User: How does this starting minibinder sit on its target, the Fe-S metabolism associated protein SufE from Methylobacteriaceae?

Target: MLPPIDTIIENFEIVEDDDMRLEYLIELGRALPPMPESERTEANRVHGCESQVWIDTKAEPSDGTPRLVLHGFSDSFIVRGFVALMVALYTGKTPREAAETDGLDLFRQLRFGAHVTSKRSNGVRAMAERIHRDAVRLAAGA

Starting design: MSKEELEKILQRARELFEKYKNLIKKVDPIKKHELKVEAMNKFFEILQEVKDPEDREEVKELIKELLREIFKIN

Structure prediction before any mutation:
């Protein structure tokens, strides 16, 4: 089970070395809740990533306010870690809060080393843009 | 927390470090990696026991240094 996003951010303060940050990222990917194969559909596929990525974003009622529930998966251990970051950042937000959240900024805030950022920033942007579009759609339907 | 409670937490972190340092030195590279990640997660657990912001900062600084030393082990 993924920790709350604020705990994750604090833990990244502790693991400042590039290698440690990468190891923690991979560990978060291993803690990502499983995504059923039935949800790994073309509709959930995120293009623009170097690896295969699926993200399913739903709004579920909670005490009268819809809140996002995200599921995601990737066939790359490193990319799966970024999926886990997106899931942790957005799950539990209202669609409006999610639409105002910048997932690419989280990626930059965590200060991954240049060898990670040079290969991964387009994929992270694609994931963040997909979740933003879904959040806007869900906010309009809420 | 009291000074005594904080010292116990800091000592637990140092004991955890010594335990994993000794274990990591004795195993092959794949197992070293697994133990380093395990130690990292144990340090995160210790931090979560500390609520006071000033105490958390002190514990974070110690854990940061200890974890850097663990990840340097060949």
């Amino acid at each position: 089970m993924l920790p709350p996003i604020d705990t994750i951010i604090e833990n990244f303060e502790i693991v400042e070395d590039d290698d440690m940050r990468l190891e923690y990222l991979i560990e978060l990917g291993r803690a990502l809740p499983p995504m059923p194969e039935s949800e790994r559909t073309e509709a959930n596929r995120v293009h623009g990533c170097e690896s295969q990525v699926w993200i399913d974003t739903k709004a579920e009622p909670s005490d009268g306010t819809p809140r996002l529930v995200l599921h995601g998966f990737s066939d790359s251990f490193i990319v799966r870690g970024f999926v886990a970051l997106m899931v942790a950042l957005y799950t539990g937000k209202t669609p409006r809060e999610a639409a105002e959240t910048d997932g690419l900024d989280l990626f930059r805030q965590l200060r991954f080393g240049a060898h990670v950022t040079s290969k991964r920033s387009n994929g992270v942007r694609a994931m963040a843009e997909r979740i933003h579009r879904d959040a806007v759609r869900l906010a309009a339907g809420a | 927390m009291s000074k005594e409670e904080l010292e116990k937490i800091l000592q637990r972190a140092r004991e955890l470090f010594e335990k994993y340092k000794n274990l990591i030195k004795k195993v092959d590279p794949i197992k070293k990696h697994e133990l380093k990640v395990e130690a990292m997660n144990k340090f995160f657990e210790i931090l979560q026991e500390v609520k006071d912001p000033e105490d958390r900062e002190e514990v974070k600084e110690l854990i940061k240094e200890l974890l850097r030393e663990i990840f340097k082990i060949n």

Model: All structures and outcomes here are computed, not measured by experiment. The binder lays its second and third helices across a hydrophobic patch ringed by acidic residues. At the centre, its F44 rests against target N11, I14, V15 and Y24, and its M40 against V15 and Y24. Around them, binder R56, K60 and R68 form salt bridges with target E10, E13 and E16.

User: What happens with the binder replacements K64G and L67A?

Model: This candidate is predicted to bind far worse. Both shorten third-helix side chains, and position 64 loses its packing against target I14 and E16. The binder shifts, its H33 moving from target E23 to E27. Glycine may also destabilize the helix.

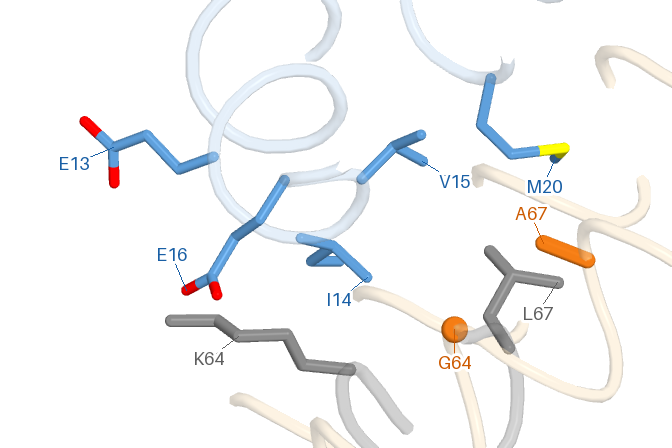
K64G and L67A near target I14, E16 and M20, with old side chains gray, new ones orange and target residues blue. Only one of the repeated predictions is pictured each time, with dashes for its possible hydrogen bonds; a bond that most other predictions lack is treated as absent in the text.

User: What about M40I with I63V?

Model: Computed binding goes down. Isoleucine 40 keeps target V15 but trades Y24 for M20, while position 63 only grazes target I14 either way. Methionine's longer reach may suit this patch better.

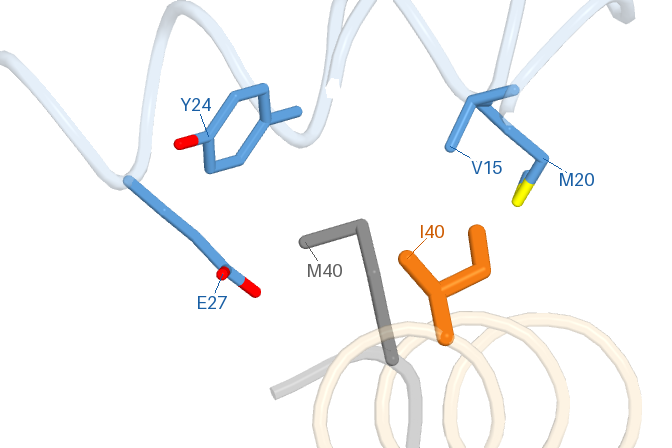
M40I beside target V15, M20 and Y24.

User: And R56A with K64N?

Model: The candidate scores far below the start. Alanine gives up the salt bridge to target E10. Asparagine hydrogen-bonds to the backbone of target I14 in place of lysine's packing there, which apparently does not cover the losses.

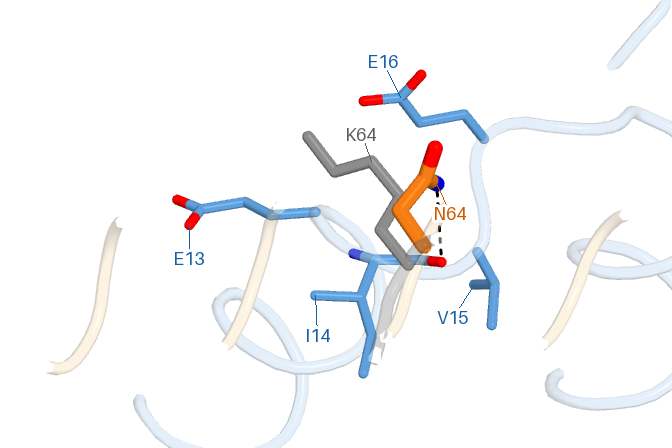
K64N beside target I14 and E16.

User: How do V37Q, F44H and K64V fare?

Model: They are expected to reduce affinity greatly. No reliable pose emerges, so the new contacts are unknown. Making the central phenylalanine smaller and more polar is a plausible cause, though three positions change together.

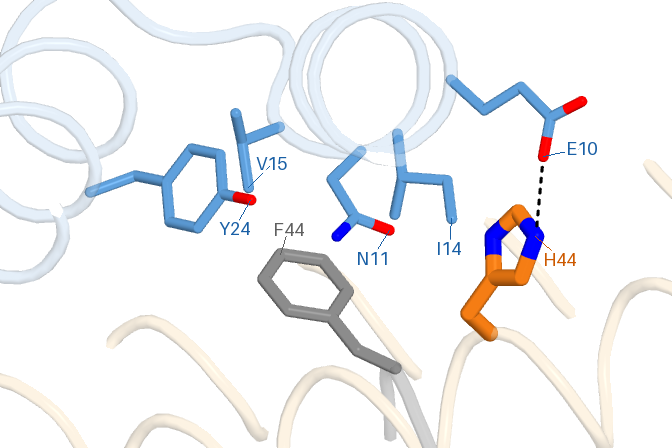
F44H with target N11, I14, V15 and Y24.

User: What do M40L and R68F do?

Model: The modelled interaction gets weaker. Leucine keeps target V15 but loses Y24, and binder F44 slips off V15. Phenylalanine 68 exchanges a salt bridge with target E16 for a glancing touch on M20.

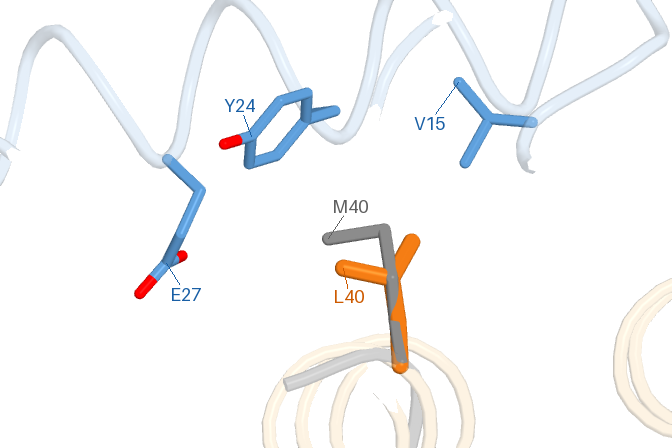
M40L beside target V15 and Y24.

User: What about Y20M, R68K and F71W?

Model: This candidate is predicted to bind better and becomes the working design. Near the end of the third helix, tryptophan keeps phenylalanine's contact with target M20 and also reaches E23. Lysine preserves the bridge to target E16, and binder position 20, in the first helix, makes no lasting contact. The larger ring may be what helps, but it is not tested alone.

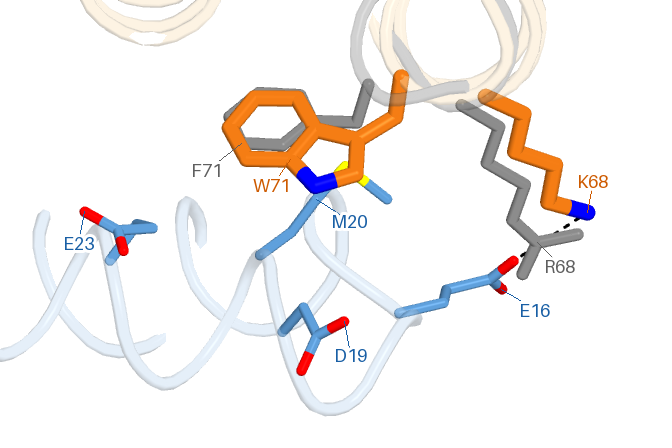
F71W and R68K near target E16, M20 and E23.

User: And L47Y with K60R on that design?

Model: Computed binding is about unchanged, so neither is kept. Tyrosine adds packing on target I14 and a hydrogen bond to E13, while arginine bridges only E13, where lysine also held E10. Gain and loss may cancel.

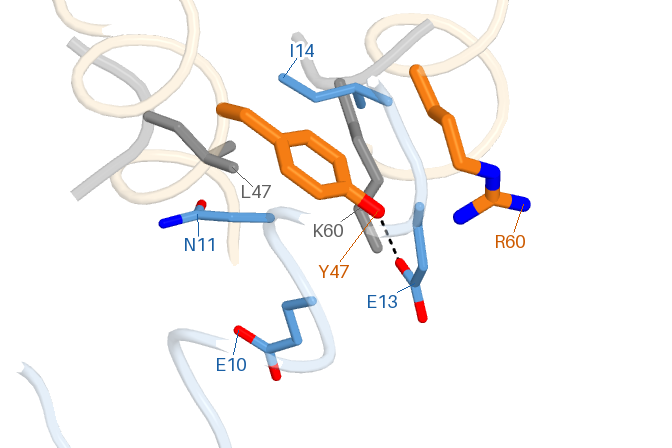
K60R and L47Y near target E10, E13 and I14.

User: How about N41L with L47A?

Model: The modelled interaction gets stronger, and both join the working design. On the second helix, asparagine 41 hardly reached target E27, whereas leucine lies against Y24 and E27, plausibly extending the hydrophobic centre. Alanine 47 gives up packing on target E10, but neighbouring Q48 now hydrogen-bonds to that glutamate and meets target T7. Either replacement could be responsible.

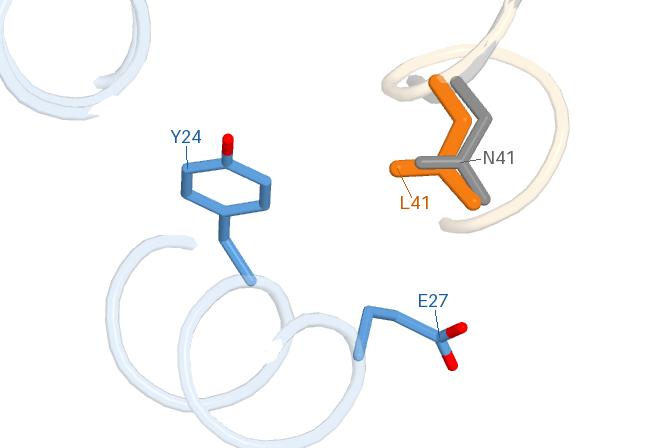
N41L beside target Y24 and E27.

User: What do E15D, I24M and R56K change?

Model: The candidate scores level with the working design, which stays. Binder positions 15 and 24 lie in the first helix without steady target contacts, and lysine retains arginine's salt bridge to target E10.

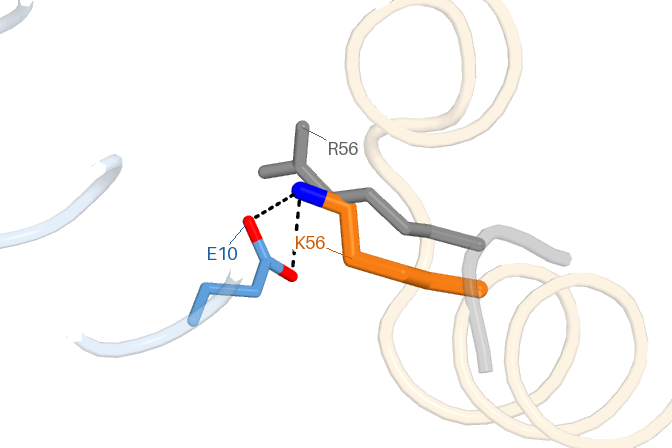
R56K beside target E10.

User: And R56K with K68T?

Model: Predicted binding holds steady, and neither is adopted. Lysine 56 again pairs with target E10. Threonine loses the bridge to target E16, suggesting that this pairing is dispensable.

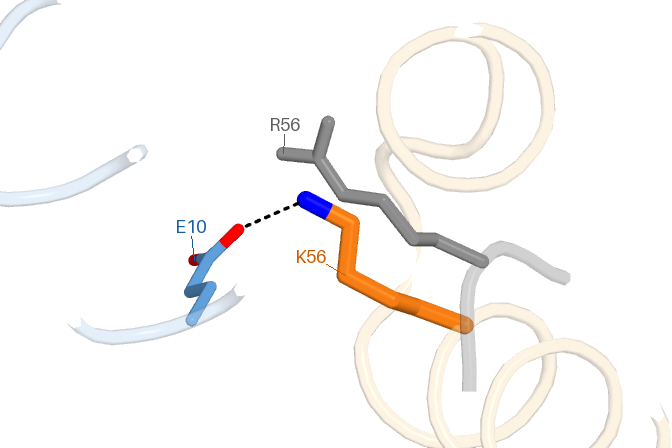
R56K with target E10.

User: What about F44Q, K60Y and K64H?

Model: This candidate scores below the working design. The binder takes a different pose, with glutamine 44 against target S76, F77 and I78, tyrosine 60 around target D75 to R80, and histidine 64 on target R30 and F77. All three previously touched target I14, so the original site has probably lost its anchor.

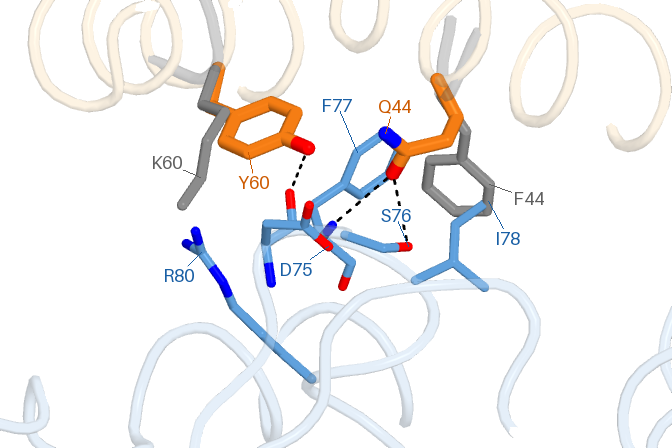
F44Q and K60Y near target D75, S76, F77 and R80, with the old binder laid onto the new pose.

User: How does M40V with L67Y do?

Model: Computed binding drops sharply. Tyrosine adds contact with target V15 and hydrogen bonds to the backbone of E16 and D17. Valine, however, loses target V15 and Y24, keeping only M20, which again suggests that position 40 needs length.

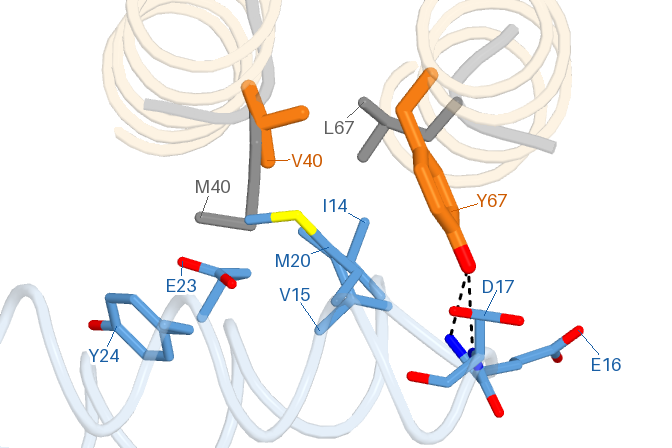
L67Y and M40V near target V15, E16, D17, M20 and Y24.

User: And F44N with R56H?

Model: The pair is predicted to bind far worse. The binder cannot be placed with confidence. A small amide probably cannot cover target I14, V15 and Y24 as phenylalanine did, though removing the arginine paired with target E10 may contribute.

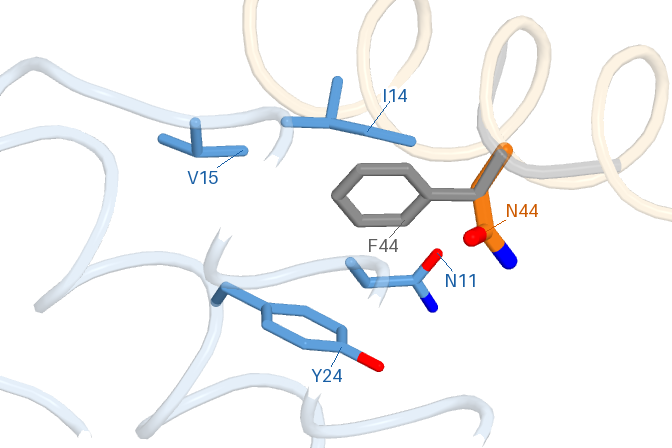
F44N near target I14, V15 and Y24, with the variant laid onto the earlier design's pose.

User: What comes of M40E, K60R and K64R?

Model: The modelled interaction gets much weaker. Glutamate 40 loses target V15 and Y24, and its charge likely suits neither the hydrophobic patch nor the acidic rim. Arginine 60 lets go of target E10, while arginine 64 trades packing on target I14 for a bridge to E16.

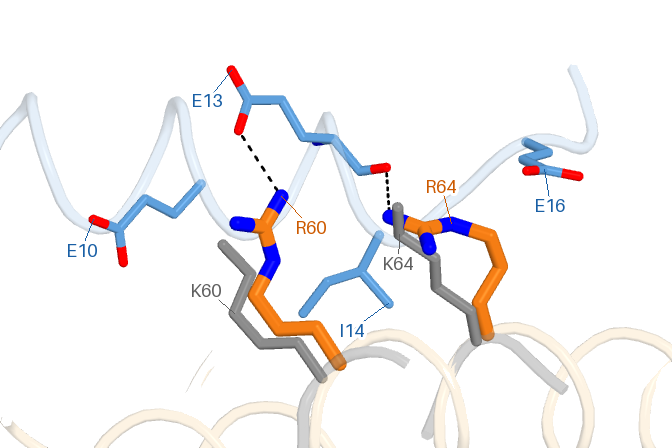
K60R and K64R near target E10, E13, I14 and E16.

User: What about H33R with R56Q?

Model: Expected affinity stays about the same, as does the working design. Arginine 33 turns a hydrogen bond with target E23 into a salt bridge, possibly offsetting the bridge to target E10 lost at position 56.

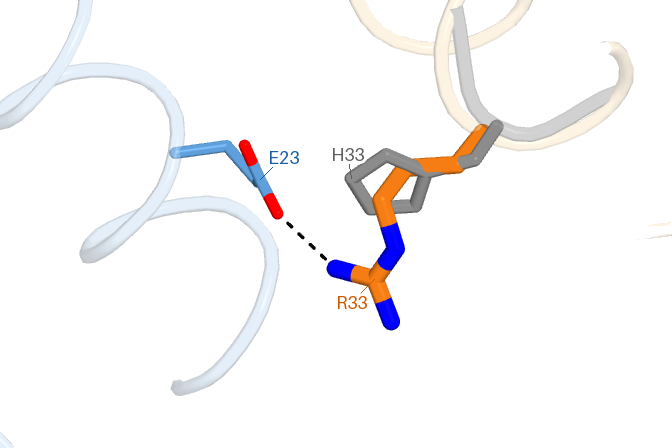
H33R beside target E23.

User: And K60M with W71K?

Model: The candidate scores on a par with the working design and is not kept. Methionine loses both salt bridges yet still lies against target E10 and I14, hinting that lysine's carbon chain does useful work. Lysine 71 replaces tryptophan's spread over target D17, D19 and M20 with a bridge to D17.

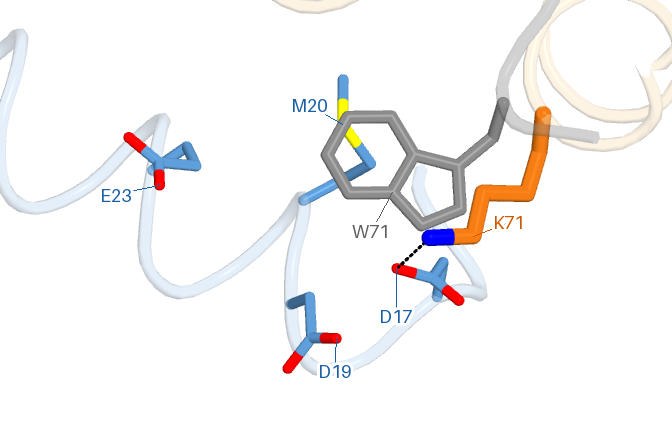
W71K near target D17, D19 and M20.

User: How do L41F and K68H fare?

Model: Computed binding hardly moves, so neither carries forward. Phenylalanine covers target Y24 and E27 as leucine does, and histidine swaps the bridge to target E16 for a hydrogen bond to D17.

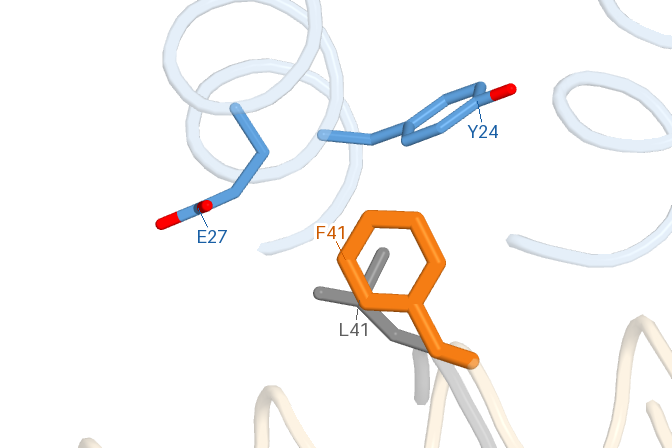
L41F beside target Y24 and E27.

User: What about R56Q, K60E and K64E?

Model: They are expected to reduce affinity by a large margin. The new glutamates sit close to target E10 and E16, where repulsion is likely, and the salt bridges from binder positions 56, 60 and 68 all disappear.

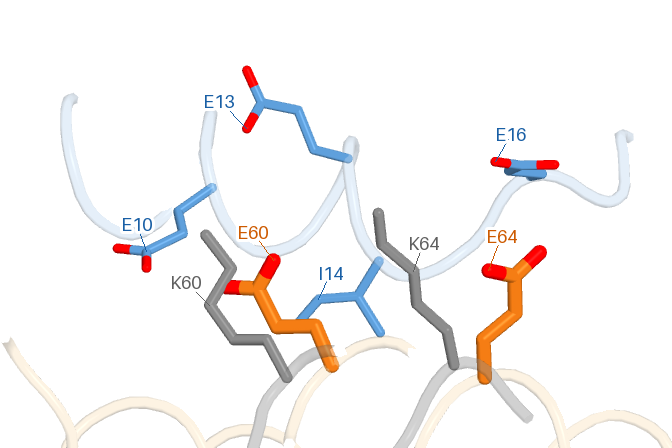
K60E and K64E near target E10, E13, I14 and E16.

User: And V37K with L41H?

Model: This candidate is predicted to bind worse. Lysine loses valine's packing on target E23 and E27 and approaches the target's positively charged R30. Histidine hydrogen-bonds to target E27 but leaves Y24. Both repulsion and lost nonpolar contact may matter.

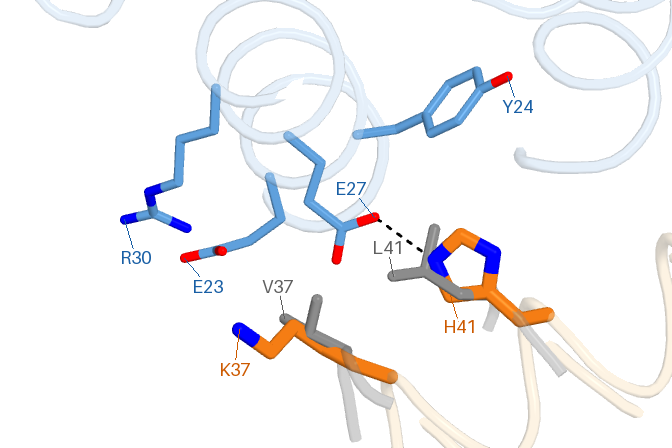
L41H and V37K near target E23, Y24, E27 and R30.

User: Which design is best overall?

Model: The working design carrying Y20M, N41L, L47A, R68K and F71W, which is predicted to bind far better than the start, with a confidently modelled interface.

Final design: MSKEELEKILQRARELFEKMKNLIKKVDPIKKHELKVEAMLKFFEIAQEVKDPEDREEVKELIKELLKEIWKIN

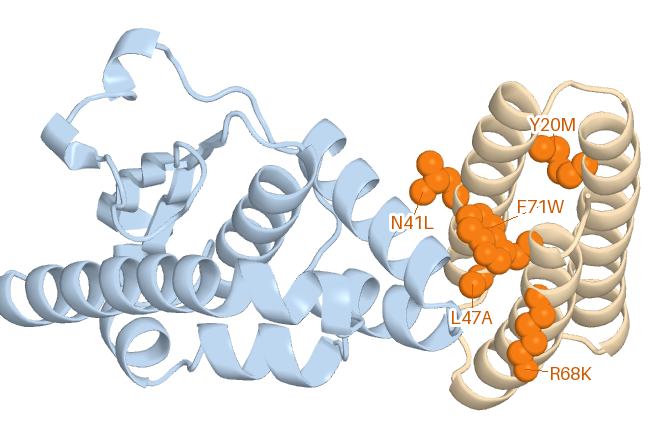
The final complex, with the target pale blue, the binder pale orange and side chains that differ from the start as orange spheres.

User: So what does this target want from a binder?

Model: Replacements always come in groups here, so each position's role is inferred. The predictions favor a hydrophobic centre over target I14, V15, M20 and Y24: phenylalanine at binder position 44, methionine at 40, and leucine or phenylalanine at 41, with valine alongside at 37. They also favor lysine at 64 and a long, non-acidic side chain at 60, both lying against target I14.

The edge appears more tolerant. Tryptophan at binder position 71 belongs to the best design, but 33, 56, 68 and 71 each accept alternatives in some combinations, and single salt bridges can be traded away. The predictions disfavor polar residues at 44, branched or acidic ones at 40, a positive charge near target R30, and negative charges facing target E10 and E16.